The target is a ParB/Sulfiredoxin domain-containing protein from Enterobacterales, with this sequence: MTINTYHIELKPIQFLCSSEETDQRHVDYLSKKIIGEGIWTTPIPCEINSGIIMDGNHRYQVAKRLNLTFLPCILLNYQDERVKVHHQNSDQPYNIQTIFDVILHQNKLLPYKATCHYFSPSLPIIGIDLSMLR

The binder is a nanobody, numbered sequentially along its chain, and it starts as: EVQLVESGGGLVQPGGSLTLSCAASGFTISDYFMAWYRQAPGKKRELVAGISSSGYTNNMDSVKGRFTISRDNAKNSVYLQMNSLRAEDTAVYYCAALPTLLGLGIKSDQYWGQGTLVTVSS

The two are predicted to dock like this:
Amino acid sequence: MTINTYHIELKPIQFLCSSEETDQRHVDYLSKKIIGEGIWTTPIPCEINSGIIMDGNHRYQVAKRLNLTFLPCILLNYQDERVKVHHQNSDQPYNIQTIFDVILHQNKLLPYKATCHYFSPSLPIIGIDLSMLR
Amino acid sequence: EVQLVESGGGLVQPGGSLTLSCAASGFTISDYFMAWYRQAPGKKRELVAGISSSGYTNNMDSVKGRFTISRDNAKNSVYLQMNSLRAEDTAVYYCAALPTLLGLGIKSDQYWGQGTLVTVSS
Repeated sequence: MTINTYHIELKPIQFLCSSEETDQRHVDYLSKKIIGEGIWTTPIPCEINSGIIMDGNHRYQVAKRLNLTFLPCILLNYQDERVKVHHQNSDQPYNIQTIFDVILHQNKLLPYKATCHYFSPSLPIIGIDLSMLR
Repeated sequence: EVQLVESGGGLVQPGGSLTLSCAASGFTISDYFMAWYRQAPGKKRELVAGISSSGYTNNMDSVKGRFTISRDNAKNSVYLQMNSLRAEDTAVYYCAALPTLLGLGIKSDQYWGQGTLVTVSS
């Protein structure tokens, strides 16, 4: 039996804030996959106050292309034990203040794959018709 | 005890048919998005077909026209009719009950079965 240990809620898409550069080929691939499936399956984990995306920058770009109004989100504080952020290909913790500085103070994106966010337990899978997100 | 139990898998020749069944116990499926996923060796688990609580269905492109998902809430069961099977359909098939939008929120746990093997051999 799997028990949902995350709170999932719908947020207006304008709440979310891009955090990393994206690969447009991967956005194209995900767009076709999501349109073909007709459902949204992965909630977007994001920072509770700022909407800074922890994981799902490519899916966020897809949501914008599809003109979705809402997205299912998991709102987390970086002090929450369920999320850890490291440098890419490293066990070294990423400096969280750097994330806020780059995104909010400098109005820039982190480089593609600059961070790796780890979630324990794993993020849940959901099934929401795209029509309900418009 | 909450369970999803798949059945109906087996060995079938290309072009053949199978019906997979998924029986739920310990909860009712009526408020869930019900889905079949599959996982072939060395590949990631992928959505095959889904059916909403209101009965709308979604299929991955490669199975459209060949596979049909259905639900029977009274029997607390979900089915996958698989026709015109191909070698590429060989995989372990999993039944899932996924959280979905109910009213103003997303409520429910997710549940997964242990899987049933479908082998399509020439």

The site centers on a largely hydrophobic target loop running from Pro124 to Asp129. Nearby, the target's Ile8, Leu10 and Met132 join Ile128 in a nonpolar patch. The binder's CDR3 covers the loop and this patch, while residues from CDR1, CDR2 and the framework meet the target's Glu37 and Ile39. All structures and outcomes here are computed, and none is measured. Each variant is built on the best design so far, called the template, and compared with it.

What happens with Leu104Gly, which removes a CDR3 side chain that has no lasting contact with the target? The variant outperforms the starting design in silico and becomes the template. Gly104 makes no regular contact either, so contacts do not explain the gain. Glycine may let the loop bend more comfortably.

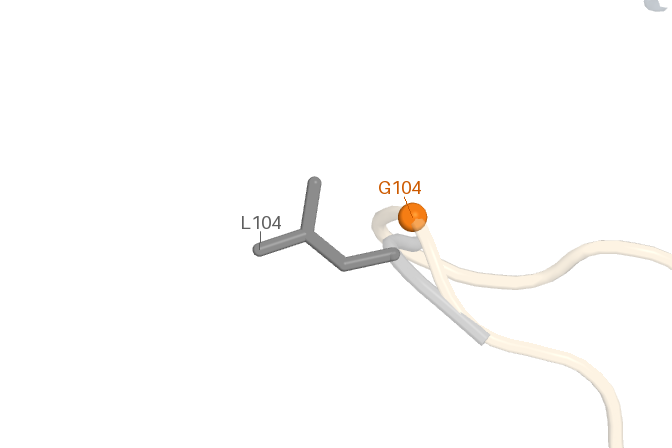
Leu104Gly is shown with the old side chain in gray and the new residue in orange; target residues, blue in close-ups, are too distant to appear here. Each close-up shows one of several predicted models, with close polar atoms joined by dashes; only those that persist from model to model count as bonds in the text.

Does Leu101Phe suit CDR3, where the leucine rests against the target's Leu10 and Met132? The change is predicted to be strongly deleterious, and leucine stays. No reliable binding pose emerges, so there are no new contacts to inspect. Both residues are hydrophobic, which suggests that the trouble is the size or flat shape of the ring.

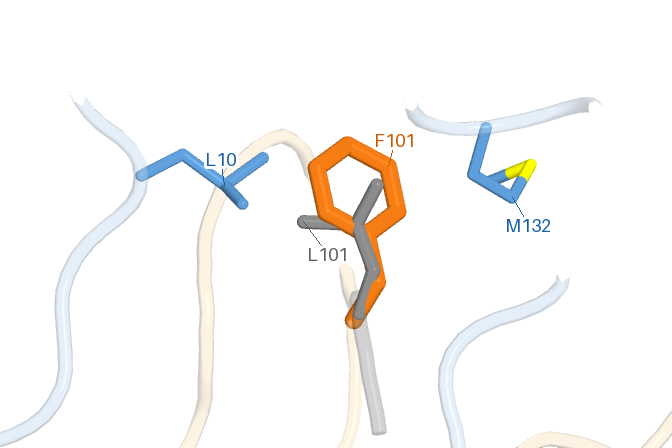
Leu101Phe is shown beside the target's Leu10 and Met132.

What about Ser53Trp with Ser54Tyr, which put aromatic rings in place of two CDR2 serines that make no consistent target contact? The modelled interaction gets stronger, and both changes enter the template. Tyr54 hydrogen-bonds to the target's Asp129 and leans on Met132, while Trp53 finds no steady partner. The binder's Asn58 loses its hydrogen bond to the target's Glu37 backbone. Tyrosine's longer reach is a plausible reason for the gain, though neither change is tested alone.

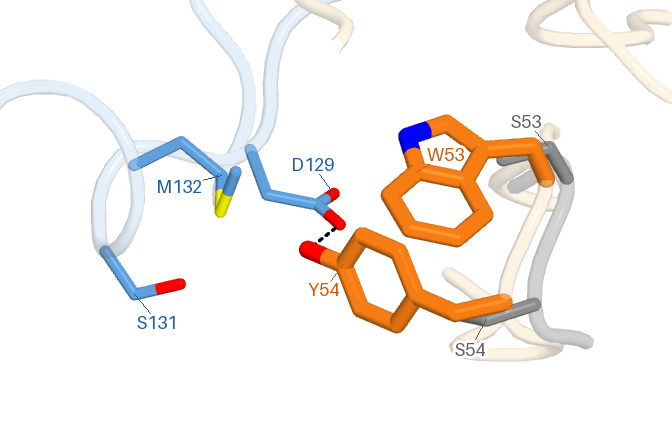
Ser53Trp and Ser54Tyr appear with the target's Asp129, Ser131 and Met132.

How does the binder fare with Phe33Tyr and Leu101Glu? Phe33, in CDR1, lies against the target's Ile39 and Gly127, and Leu101 touches Leu10, Ile128 and Met132. This variant falls far short of the template in silico and is set aside. It cannot be placed on the target with confidence. Burying a charge in a nonpolar patch is probably costly, although the added hydroxyl at position 33 may also matter.

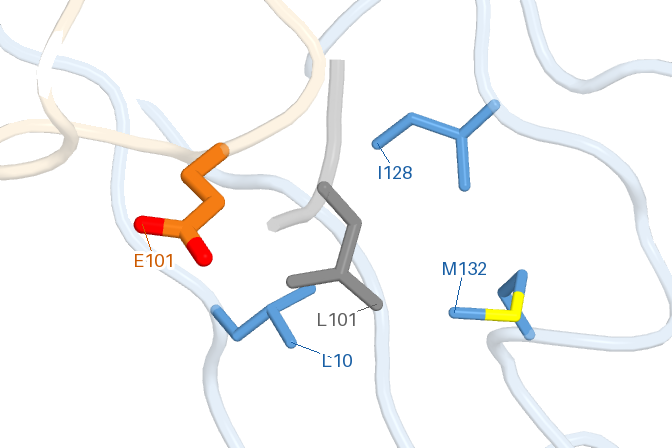
Leu101Glu is overlaid on the template's pose, near the target's Leu10, Ile128 and Met132.

What follows from the polar pair Phe33His and Leu98Asn? Phe33 covers the target's Ile39 and Gly127, while Leu98 in CDR3 runs along Ile125, Ile126 and Gly127. The modelled interaction gets much weaker, so the template stands. The pose is uncertain, but both changes reduce the hydrophobic surface facing target isoleucines, and either could account for the loss.

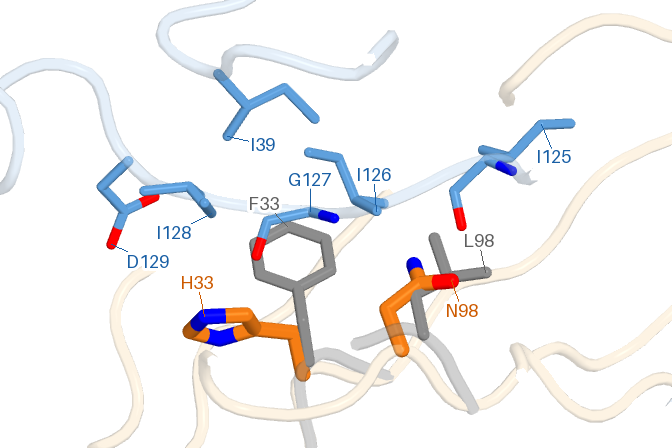
Phe33His and Leu98Asn are overlaid on the template's pose, with the target's Ile39 and Ile125 through Asp129.

What do Tyr56His and Thr100Gln do together? Tyr56 in CDR2 sits against the target's Asp129, and Thr100 in CDR3 hydrogen-bonds to the backbone of the target's Gly127. The pair is predicted to be highly deleterious and is dropped. No dependable pose is found. Glutamine may be too long to reproduce threonine's bond, but the smaller ring at position 56 could share the blame.

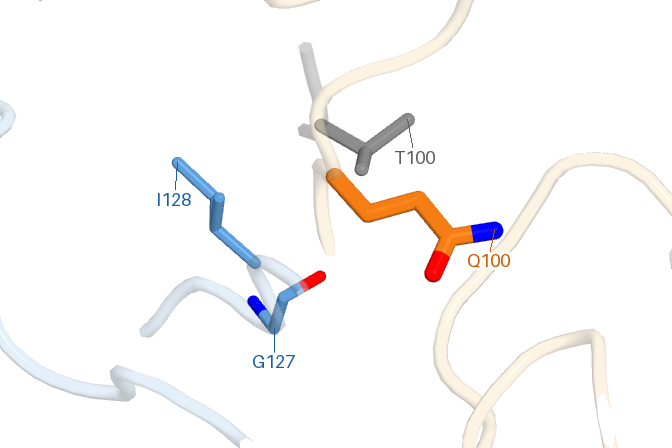
Thr100Gln is shown with the target's Gly127 and Ile128.

And if Thr100Ser is paired with Asn58Ile? In the template, Thr100 bonds to the target's Gly127 backbone, and Asn58 in CDR2 touches Glu37 and Ile39. The variant underperforms by a wide margin in silico and is not kept. The binder adopts a different pose, with Ile58 on the target's Leu10, Pro12 and Phe70, and Ser100 only grazing Asn4. The added hydrophobic side chain may favor another surface, or the changes may simply loosen the original fit.

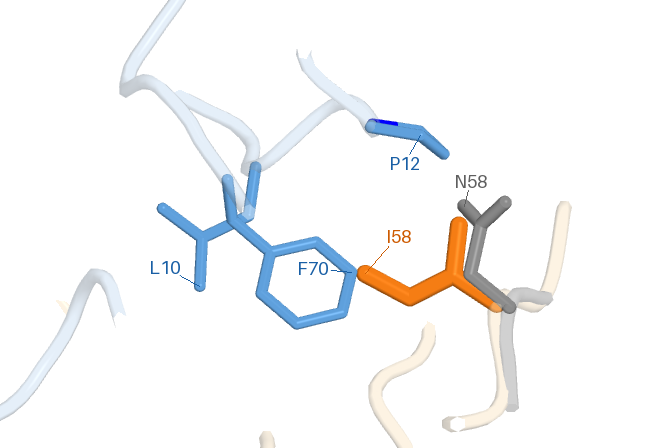
Asn58Ile appears with the target's Leu10, Pro12 and Phe70, the template being overlaid on the variant's pose.

How does Thr100Arg behave alone, replacing the threonine that bonds to the target's Gly127 backbone? The modelled interaction weakens sharply, and threonine remains. Although the variant has no trustworthy pose, the loss can be assigned to this position. A long, charged side chain probably fits poorly so close to the target's main chain.

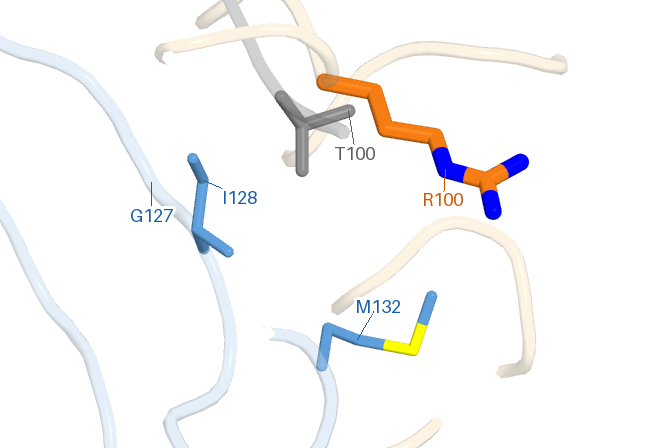
Thr100Arg is overlaid on the template's pose, beside the target's Gly127, Ile128 and Met132.

What comes of Tyr56Phe with Pro99Gly? Tyr56 contacts the target's Asp129, while Pro99 in CDR3 rests on Ile126 and shares a backbone-to-backbone hydrogen bond with Gly127. The pair is predicted to be beneficial, and both changes are carried forward. Phe56 still meets Asp129, and Gly99 keeps the backbone bond while giving up Ile126. Farther along CDR3, Ser108 trades a bond with the target's Asn4 for one to the Tyr6 backbone and settles against Ile8, while the binder's Ile106 leaves the target's Glu9. A more flexible loop may permit this adjustment, though losing the hydroxyl at position 56 could also help.

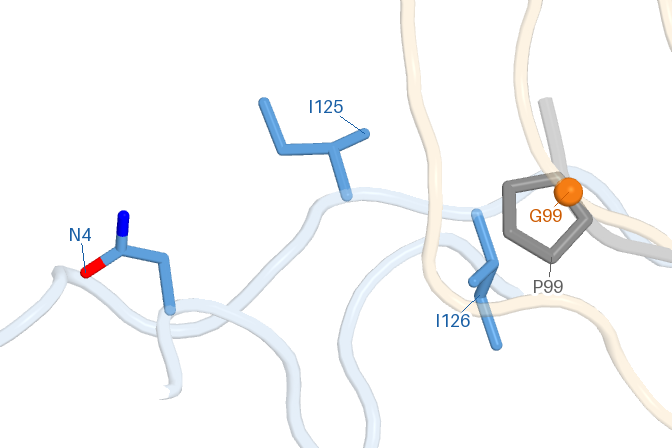
Pro99Gly is shown with the target's Asn4, Ile125 and Ile126.

Where do Thr100Asn and Leu101Tyr lead? Thr100 bonds to the target's Gly127 backbone, and Leu101 nestles among Leu10, Ile128 and Met132. In silico the variant greatly underperforms the template, which is retained. Its placement is unresolved. Tyrosine may crowd the patch, as suspected for phenylalanine, and asparagine may hold its polar group at an unsuitable angle.

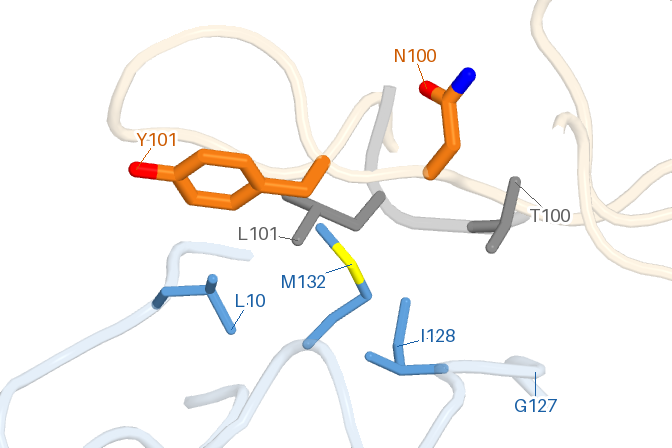
Thr100Asn and Leu101Tyr appear with the target's Leu10, Gly127, Ile128 and Met132.

What is the effect of Ser108Asn, given that this CDR3 serine bonds to the target's Tyr6 backbone and touches Ile8? The modelled interaction becomes far weaker, so serine is kept. No convincing pose results. Asparagine can also form hydrogen bonds, but its larger amide may not fit where the small hydroxyl does.

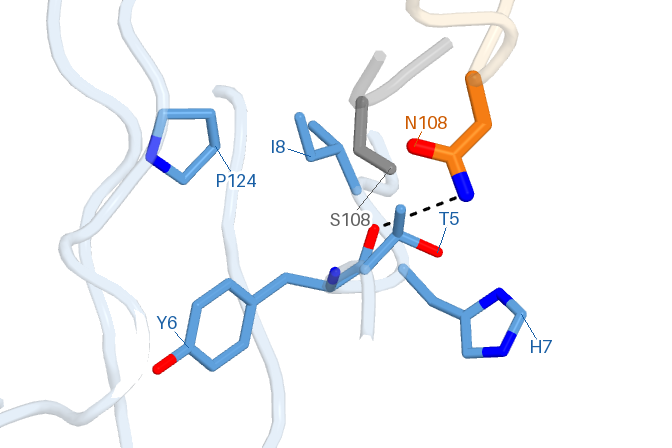
Ser108Asn is shown with the target's Thr5 through Ile8 and Pro124.

What if Gly99Pro is combined with Thr100Ser, at neighboring positions that both hydrogen-bond to the target's Gly127 backbone? The combination is predicted to be severely deleterious and is discarded. Both bonds survive, and Pro99 regains contact with the target's Ile126. The binder's Ser108, however, leaves Tyr6 and Ile8 and bonds to Asn4 again. Proline's rigidity or the loss of threonine's methyl group may be responsible; keeping the Gly127 bonds is evidently not enough.

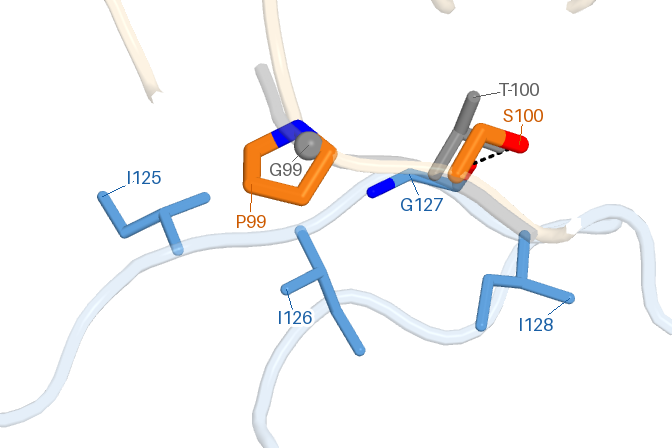
Gly99Pro and Thr100Ser appear with the target's Ile125 through Ile128.

How does Gly99Pro fare alongside Trp53Ser instead? Gly99 pairs with the target's Gly127 backbone, whereas Trp53 has no persistent target contact. This variant underperforms heavily in silico, leaving the template unchanged. Pro99 keeps the backbone bond and touches Ile126, and Ser53 has no regular partner. The binder's Leu98 gains contact with Gly127, and its Asn58 shifts a hydrogen bond from the target's Asp129 to the Glu37 backbone. Both variants that restore proline lose, which suggests that glycine suits position 99, though an indirect role for Trp53 remains possible.

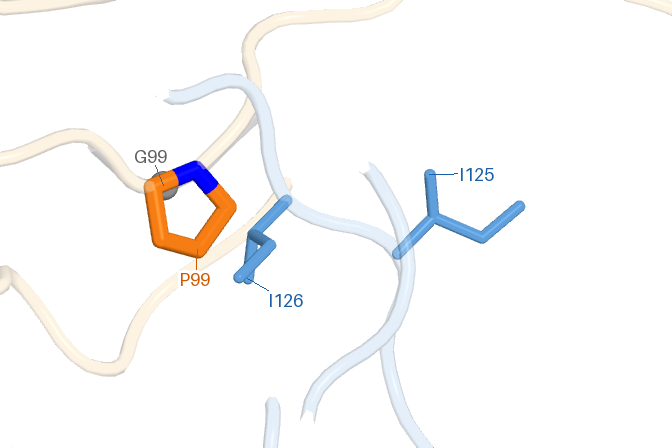
Gly99Pro is shown beside the target's Ile125 and Ile126.

What does Lys107Trp bring to CDR3, where the lysine only brushes the target's Ile8 and Ile126? The modelled interaction gets much weaker, and lysine stays. The variant has no well-defined pose. Despite the hydrophobic neighbors, there may be too little room for tryptophan's bulky rings.

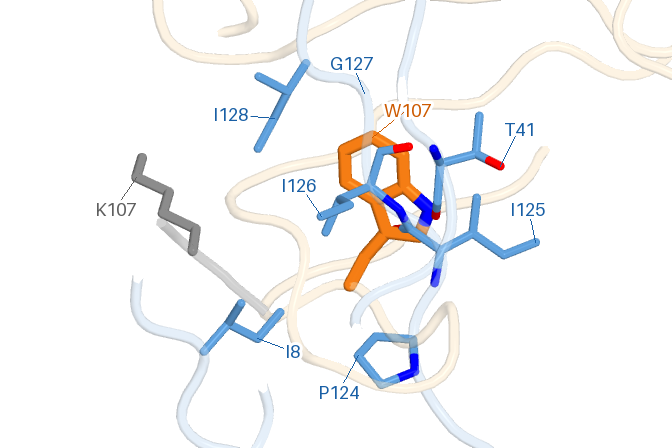
Lys107Trp is overlaid on the template's pose, with the target's Ile8, Thr41 and Pro124 through Ile128.

How about Thr100Lys, which puts a flexible, charged side chain where threonine bonds to the target's Gly127 backbone? It is predicted to be strongly deleterious and is not adopted. No reliable pose emerges. As with arginine, length and charge are probably ill suited to this close approach.

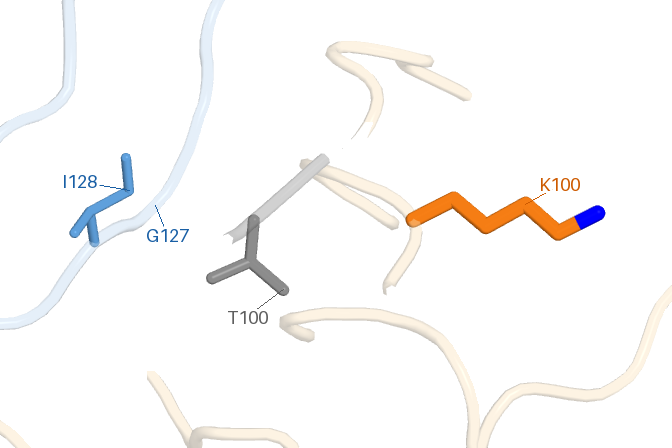
Thr100Lys is overlaid on the template's pose, near the target's Gly127 and Ile128.

The best design overall carries Ser53Trp, Ser54Tyr, Tyr56Phe, Pro99Gly and Leu104Gly. It far outperforms the start in silico, and its interface is predicted with confidence. Its sequence is: EVQLVESGGGLVQPGGSLTLSCAASGFTISDYFMAWYRQAPGKKRELVAGISWYGFTNNMDSVKGRFTISRDNAKNSVYLQMNSLRAEDTAVYYCAALGTLLGGGIKSDQYWGQGTLVTVSS

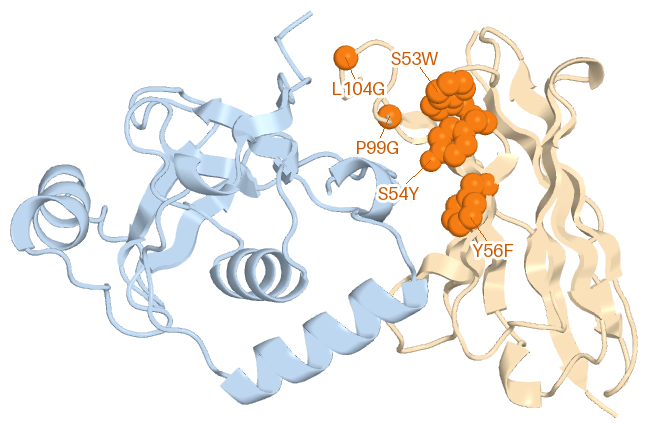
The whole final complex is shown with the target in pale blue, the binder in pale orange and the side chains that differ from the start as orange spheres.

For this target, the predictions favor a CDR3 that hydrogen-bonds to the Gly127 backbone through Gly99 and Thr100, with aliphatic side chains on either side. The binder's Leu98 covers the target's Ile125 and Ile126, its Leu101 meets Leu10, Ile128 and Met132, and its Ile106, never varied here, touches Ile8, Leu10, Pro72 and Ile128. A small serine at 108 reaches the target's Tyr6 backbone. Around this core, the binder's Phe33 lies on Ile39 and Gly127, while its aromatic Tyr54 and Phe56 and polar Asn58 gather around Asp129. Glycine is also preferred to leucine at 104, away from direct contact.

The predictions disfavor long, charged residues at binder position 100, phenylalanine at 101, tryptophan at 107 and asparagine at 108. On the less certain evidence of paired changes, they also argue against polar replacements at 33, 98 and 101, isoleucine at 58, proline at 99 and even modest substitutes for Thr100.